# Nanobody design against the peptide chaperone PqqD

The target is PqqD, a peptide chaperone of pyrroloquinoline quinone biosynthesis from Pseudomonadota: MTSPTLPTPEHRYVINPLFLFRWEASQNAHVLLYPEGVVKLNASAASILKLCNGTYNVTQMVDHLSERYDGSPRELIGQSLIKFLEAADAKGWINAVA

The starting binder is a 118-residue nanobody: QVQLVQSGGGLVQAGGSLRLSCAASVRVSSIIAIGWYRQAPGKQRELVADINIFGALNYADSGKGRFTISRDNAKNTVYLQMNRLKPEDTAVYYCHAQIGWTADDGAWGQGTQVTVSS

Predicted starting complex, target first:
């Protein structure tokens, strides 16, 4: 059972050390590698995980994604980011940090 | 459960246009990625175009400049406008919705034949 903490503008995230996040040419995708297998990520998930390095809070992640996806409304980017962070936290892919 | 119902397609002369539609049973804005793939006989299914959760558009090189993907959130429908069609565009076109954050979490439409005569 997982009950993820709802993201707030001040939250920062790191990828759970159980996983290795990298580009996998054989899968033509970014992946999360762990001892028992691999998670093949879609492009949106990979774009967010690149920012989950402990440096950026949620507001700063929105800033970075808005620059990358400059044709997209900032509110949509924020809503989509929060959906990902909640799901990834629930799956144990990322951890909130203080 | 996401259901995708496709419409459009058919036979068209080279140089012509077709518009494919894909209606989703859930709001398309809440789907992680939605778009179009195609598969010609004896070939692997390949991406044509998609829209991700951020609203960003991605086009395969084969149709870039000729194909336009769009969505109508009020109708829960995604469209592929295909212009200046070539015989090489002949394939079954599939709508695909990615409903999770991994490549395996998705739903496919039933497929629509597009045939471009020379």
């Amino acid at each position: 059972m997982t009950s993820p903490t709802l993201p707030t503008p001040e939250h920062r995230y790191v990828i759970n050390p159980l996983f290795l996040f990298r580009w996998e040419a054989s899968q033509n995708a970014h992946v999360l590698l762990y001892p028992e297998g691999v998670v093949k990520l879609n492009a949106s998930a990979a774009s967010i995980l690149k920012l989950c390095n402990g440096t950026y809070n949620v507001t700063q992640m929105v800033d970075h994604l808005s620059e990358r996806y400059d044709g997209s409304p900032r509110e949509l980017i924020g809503q989509s980011l929060i959906k990902f962070l909640e799901a990834a936290d629930a799956k144990g892919w990322i951890n909130a940090v203080a | 459960q996401v259901q995708l119902v496709q419409s459009g397609g058919g036979l068209v002369q080279a140089g012509g246009s077709l518009r494919l539609s894909c209606a989703a049973s859930v709001r398309v804005s809440s789907i992680i990625a939605i778009g179009w793939y195609r598969q010609a006989p004896g070939k692997q299914r390949e991406l044509v175009a998609d829209i991700n959760i951020f609203g960003a558009l991605n086009y395969a090189d084969s149709g870039k400049g000729r194909f336009t993907i769009s969505r109508d959130n009020a109708k829960n429908t995604v469209y592929l406008q295909m212009n200046r069609l070539k015989p090489e565009d002949t394939a079954v076109y599939y709508c695909h919705a990615q409903i999770g954050w991994t490549a395996d979490d998705g739903a496919w439409g039933q497929g629509t034949q597009v045939t471009v005569s020379s």

Residues are numbered sequentially along each chain, without an antibody numbering scheme. All structures and binding outcomes here are computed predictions, with no measurements behind them.

## The site

The target presents a strand (V39 to L41), the loop residue N42 and a helical surface flanked by Y69, S72 and W93. The binder's CDR3 makes backbone hydrogen bonds with target K40 and N42 and lays W101 against target A45, F84 and W93. From CDR2, binder I53 meets target S80, while binder F54 sits among target I48, L65, Y69 and I77.

Each trial makes one replacement in the parent sequence, the best design up to that point.

## CDR1 and the tip of CDR3

In simulations of the complex, the I32V variant is predicted to bind about as favorably as the parent sequence. This CDR1 isoleucine only grazes target N42 and S44, and the shorter valine still brushes N42. The missing methyl group apparently contributes little.

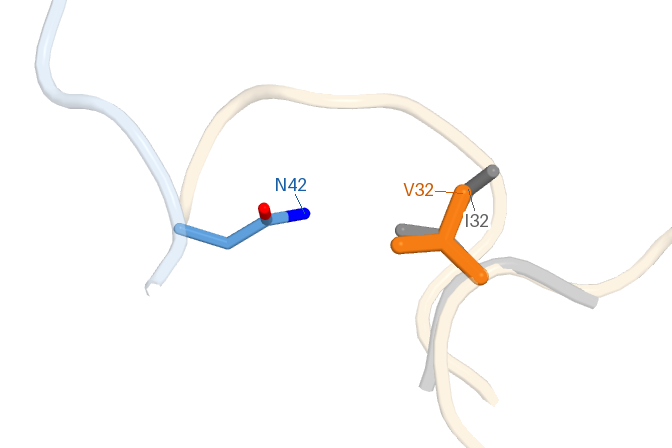
Close-up of I32V by target N42, with the old side chain in gray, the new one in orange and target residues in blue. Dashes in these pictures mark polar contacts in a single prediction; a bond that most other predictions lack is treated as absent in the text.

A103V is evaluated in CDR3, and the predicted effect on binding is neutral. Both residues rest against target K40 and share a backbone hydrogen bond with it. That bond does not involve the side chain, which may explain why branching makes little difference.

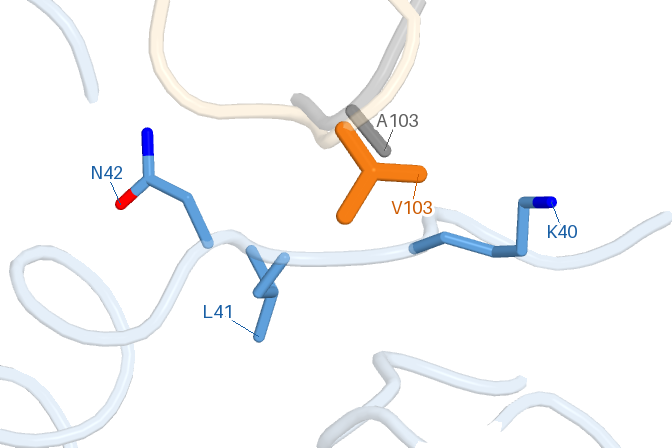
A103V beside target K40, L41 and N42.

As far as predicted binding goes, W101Q is strongly detrimental. The CDR3 tryptophan covers target S44, A45, F84 and W93 while its backbone pairs with N42. With glutamine, the binder cannot be placed reliably. A flexible, polar side chain is probably a poor substitute for a broad ring on this mostly nonpolar surface.

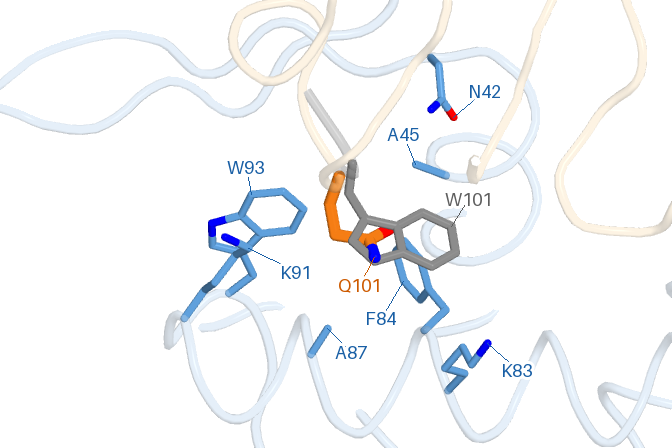
W101Q with target N42, A45, F84 and W93 among the surrounding residues.

## CDR2 and the target's helices

The modeled complex suggests that F54L greatly loosens binding. The CDR2 phenylalanine nestles among target S44, I48, L65, Y69, I77 and S80, and its backbone bonds to S72. The leucine variant has no dependable bound arrangement, so hydrophobicity alone seems insufficient without the ring's reach and flat shape.

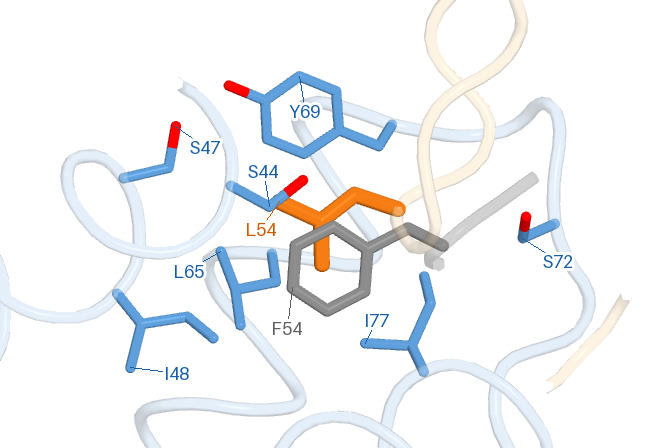
F54L among target I48, L65, Y69 and I77.

From simulations, the S30T variant is expected to bind about as well as the parent sequence. Either residue at this CDR1 position makes only glancing contact with target K83, so the added methyl group seems to have little to act on.

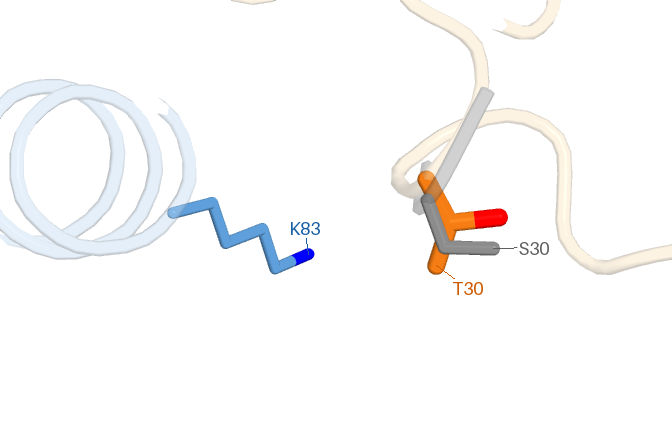
S30T near target K83.

For F54N, the computed verdict is strongly unfavorable. No trustworthy complex emerges to show what becomes of the ring's contacts. Asparagine is short and polar, and probably cannot fill the space between target I48, L65 and I77.

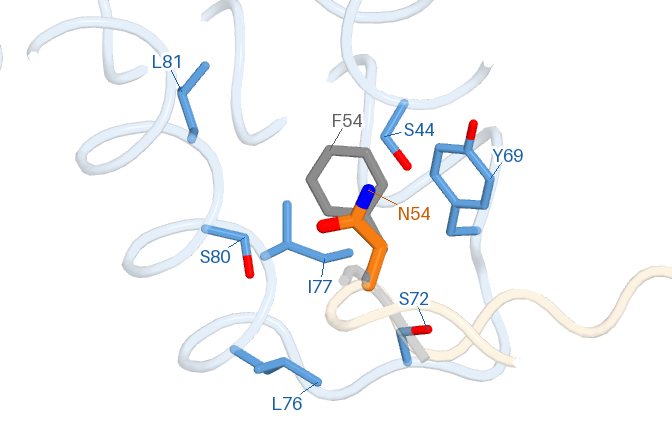
F54N, laid onto the earlier design's pose, near target Y69, S72, I77 and S80.

## CDR3 along K40, N42 and W93

A103K is neutral for predicted binding. Lysine keeps alanine's contact and backbone bond with target K40, reaches target A29 and adds a hydrogen bond to the backbone of target N28. These additions bring no clear gain, perhaps because restraining a flexible side chain near another lysine has its own cost.

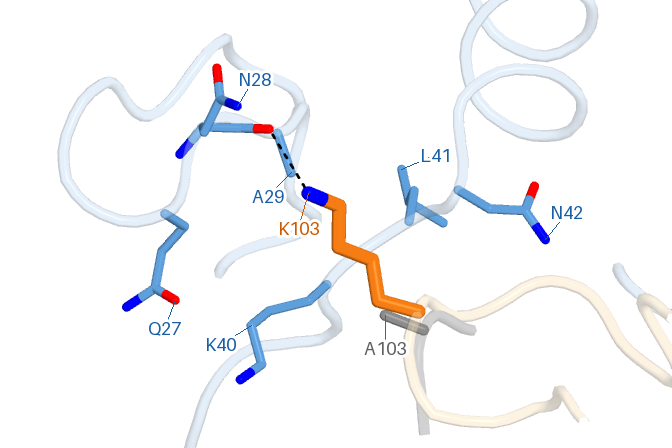
A103K with target N28, A29 and K40.

The modeled complex suggests that W101F leaves binding about unchanged. Phenylalanine keeps the backbone bond to target N42 and the contacts with A45, F84 and W93, trading S44 for A87. Set beside the glutamine result, this suggests that an aromatic face matters more than the indole itself. The parent sequence keeps tryptophan.

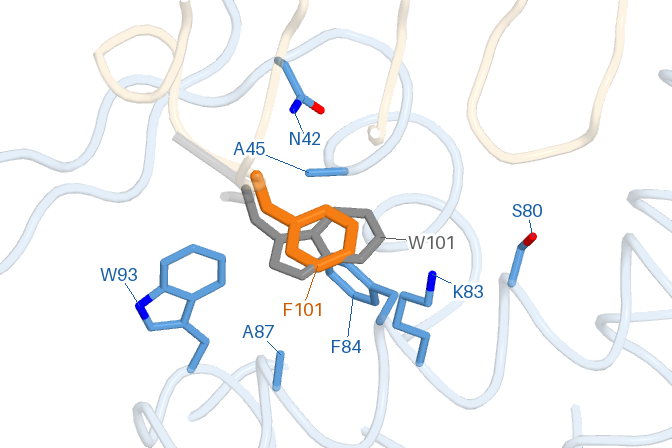
W101F against target A45, F84, A87 and W93.

In simulations, the Q98M variant is predicted to bind less favorably than the parent sequence. Glutamine and methionine both lie against target N42, so the contacts alone do not explain the drop. A polar tip may simply be a better neighbor for the asparagine's amide.

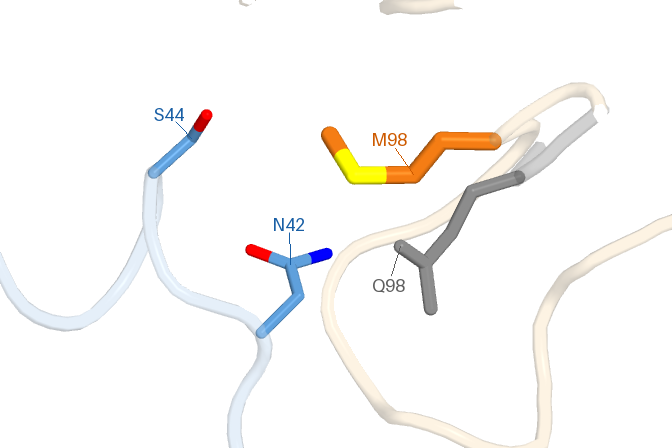
Q98M beside target N42 and S44.

## The pocket beside Y69

The predicted effect of F54Y is strongly unfavorable. Tyrosine adds only a hydroxyl to the ring, yet the binder no longer settles into a credible pose. The pocket lined by target I48, L65 and I77 may lack room for that group or a partner for it.

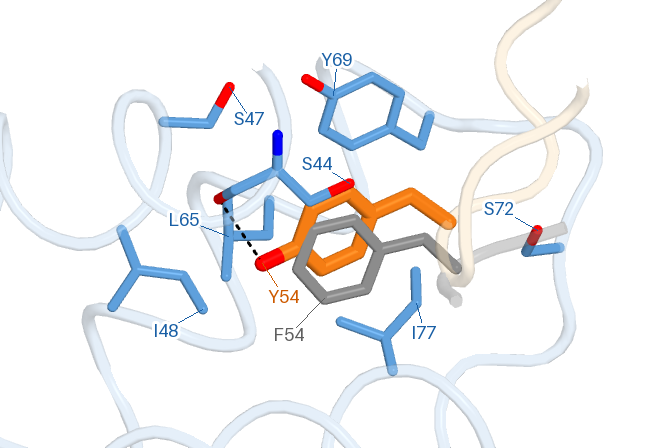
F54Y among target I48, L65, Y69 and I77.

F54K is highly detrimental to predicted binding, and the variant's placement is too uncertain to assign contacts. Lysine would exchange the ring for a thin, charged chain in nonpolar surroundings, which is likely to be costly.

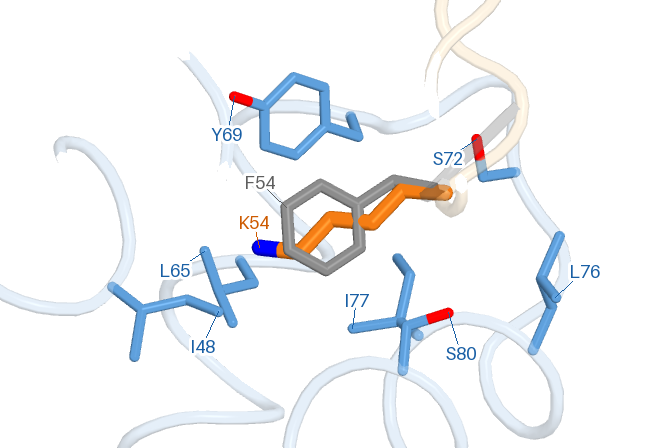
F54K, laid onto the earlier design's pose, near target I48, L65, Y69 and I77.

## N42 and the margins of the interface

The modeled complex suggests that Q98E greatly tightens binding. Glutamate keeps glutamine's contact with target N42 and adds a hydrogen bond to it, while binder W101 gains contact with target K83. A carboxylate is a strong acceptor for the asparagine's amide, something methionine cannot offer, and it may help seat CDR3. Q98E is carried into the parent sequence.

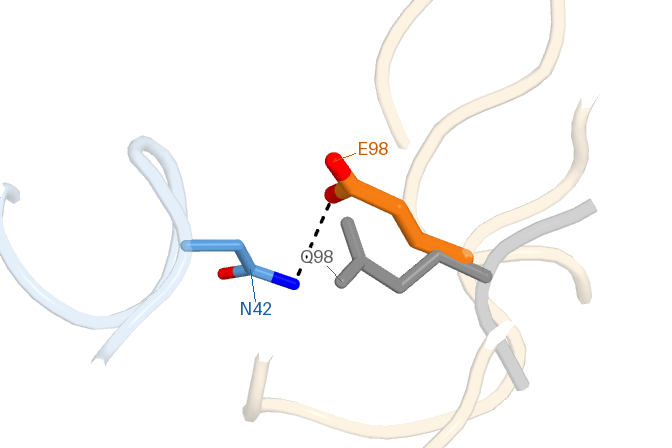
Q98E beside target N42.

From simulations, the A56K variant is expected to bind less favorably than the new parent sequence. Alanine and lysine at this CDR2 position both touch target Y69, so the contacts leave the loss unexplained. The extra length or charge may be awkward beside the pocket.

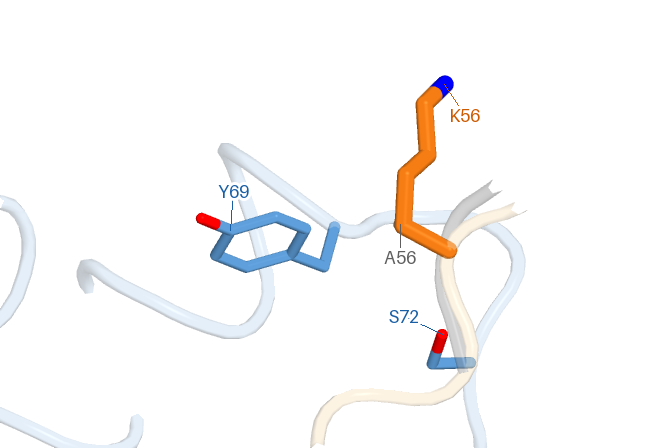
A56K near target Y69 and S72.

G106E is evaluated in CDR3, and the computed call is favorable. Neither residue has lasting contact with the target, but binder W101 now also reaches target I48. The benefit is presumably indirect, through a less flexible loop or the added negative charge. G106E joins Q98E in the parent sequence.

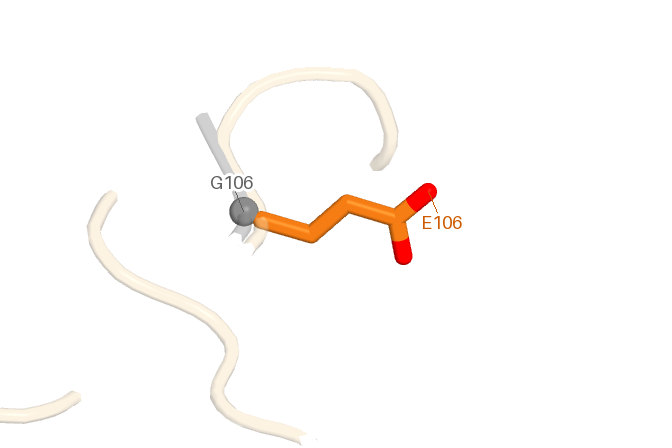
G106E, with no target residue close enough to be drawn.

As for A33G in CDR1, it is strongly detrimental to predicted binding. Neither residue steadily touches the target, yet the interface shifts. Binder E98 moves its hydrogen bond from target N42 to S44, binder W101 exchanges target I48 for A87, and binder I53 takes over the contact with target S44 from F54. The alanine may support the loops from behind in a way that glycine cannot.

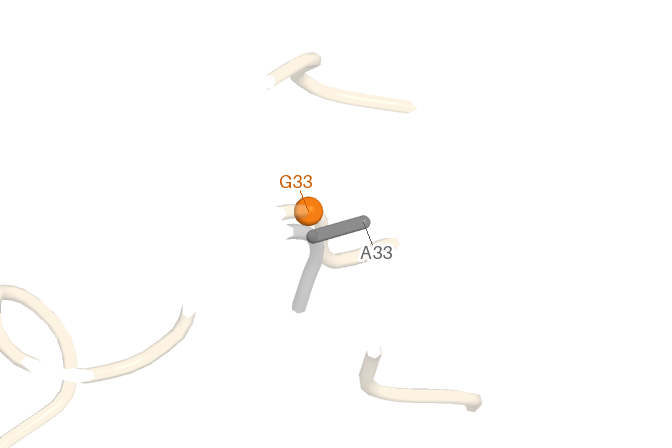
A33G, which lies too far from the target for any of its residues to be drawn.

## CDR2 at S80 and S72

The modeled complex suggests that I53E greatly loosens binding. Glutamate forms a salt bridge with target K83 but gives up isoleucine's contact and backbone bond with target S80. Binder F54 also loses target S44 and its bond to S72, and binder W101 loses target I48. The charge pair appears to come at the expense of the seating of both aromatic residues.

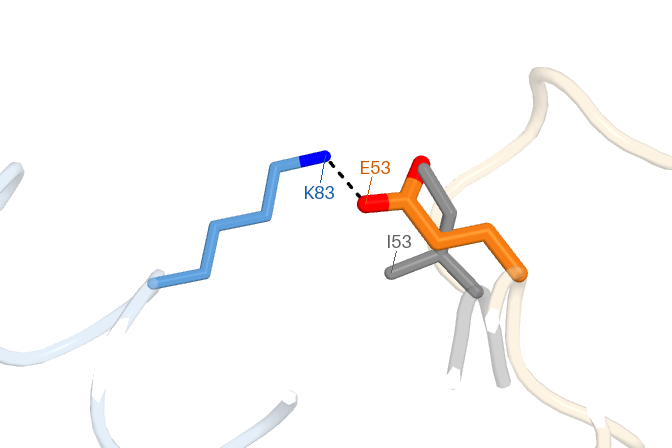
I53E by target K83, with the old binder laid onto the new pose.

In simulations, F54L, now made alongside E98 and E106, is predicted to bind far less favorably than the parent sequence. This time the contacts can be read: leucine keeps target S44, Y69 and the backbone bond to S72, but loses I48, L65, I77 and S80. Binder E98 also rests less closely against target N42. Leucine seems to reach the pocket's rim without filling it.

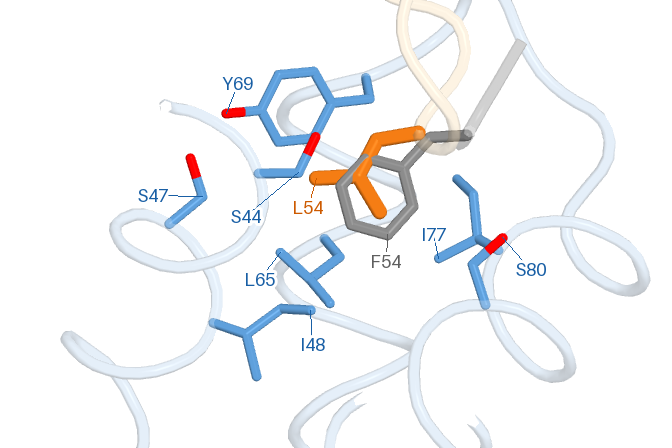
F54L with target S44, I48, L65, Y69 and I77.

## The resulting complex

The best design carries Q98E and G106E. It is predicted to bind far more favorably than the starting nanobody, with a confidently modeled interface.

Its sequence is: QVQLVQSGGGLVQAGGSLRLSCAASVRVSSIIAIGWYRQAPGKQRELVADINIFGALNYADSGKGRFTISRDNAKNTVYLQMNRLKPEDTAVYYCHAEIGWTADDEAWGQGTQVTVSS

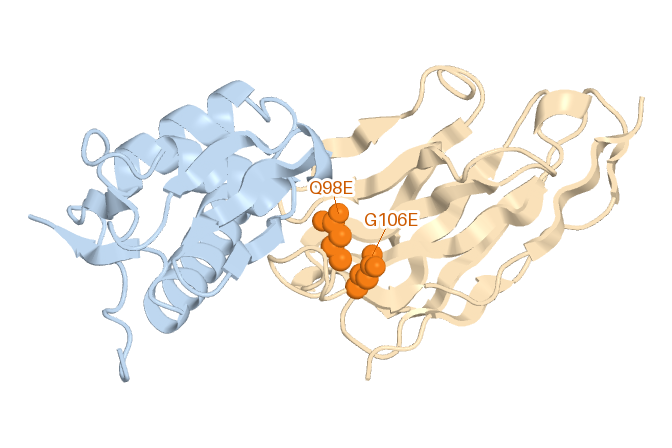
The whole final complex, with the target in pale blue, the binder in pale orange and the side chains of Q98E and G106E as orange spheres.

## What PqqD wants from a binder

The predictions favor two aromatic anchors. Binder position 54 needs phenylalanine in the pocket of target I48, L65, Y69 and I77, where leucine, asparagine, tyrosine and lysine all fare far worse. Position 101 needs a ring over target A45, F84 and W93, with tryptophan and phenylalanine comparable on the starting background.

Around these anchors, the models favor glutamate at binder position 98 to hydrogen-bond with target N42, and glutamate at 106, apparently for an indirect effect. They also favor keeping binder I53 against target S80, alanine at binder positions 33 and 56, and CDR3's backbone bonds to target K40 and N42. Binder positions 30, 32 and 103 tolerate the replacements tried without a clear gain.

The predictions argue against glutamine at 101, methionine at 98, lysine at 56 and glycine at 33. They also discourage reaching for target K83 with glutamate at 53, where a new salt bridge comes with lost contacts at both anchors.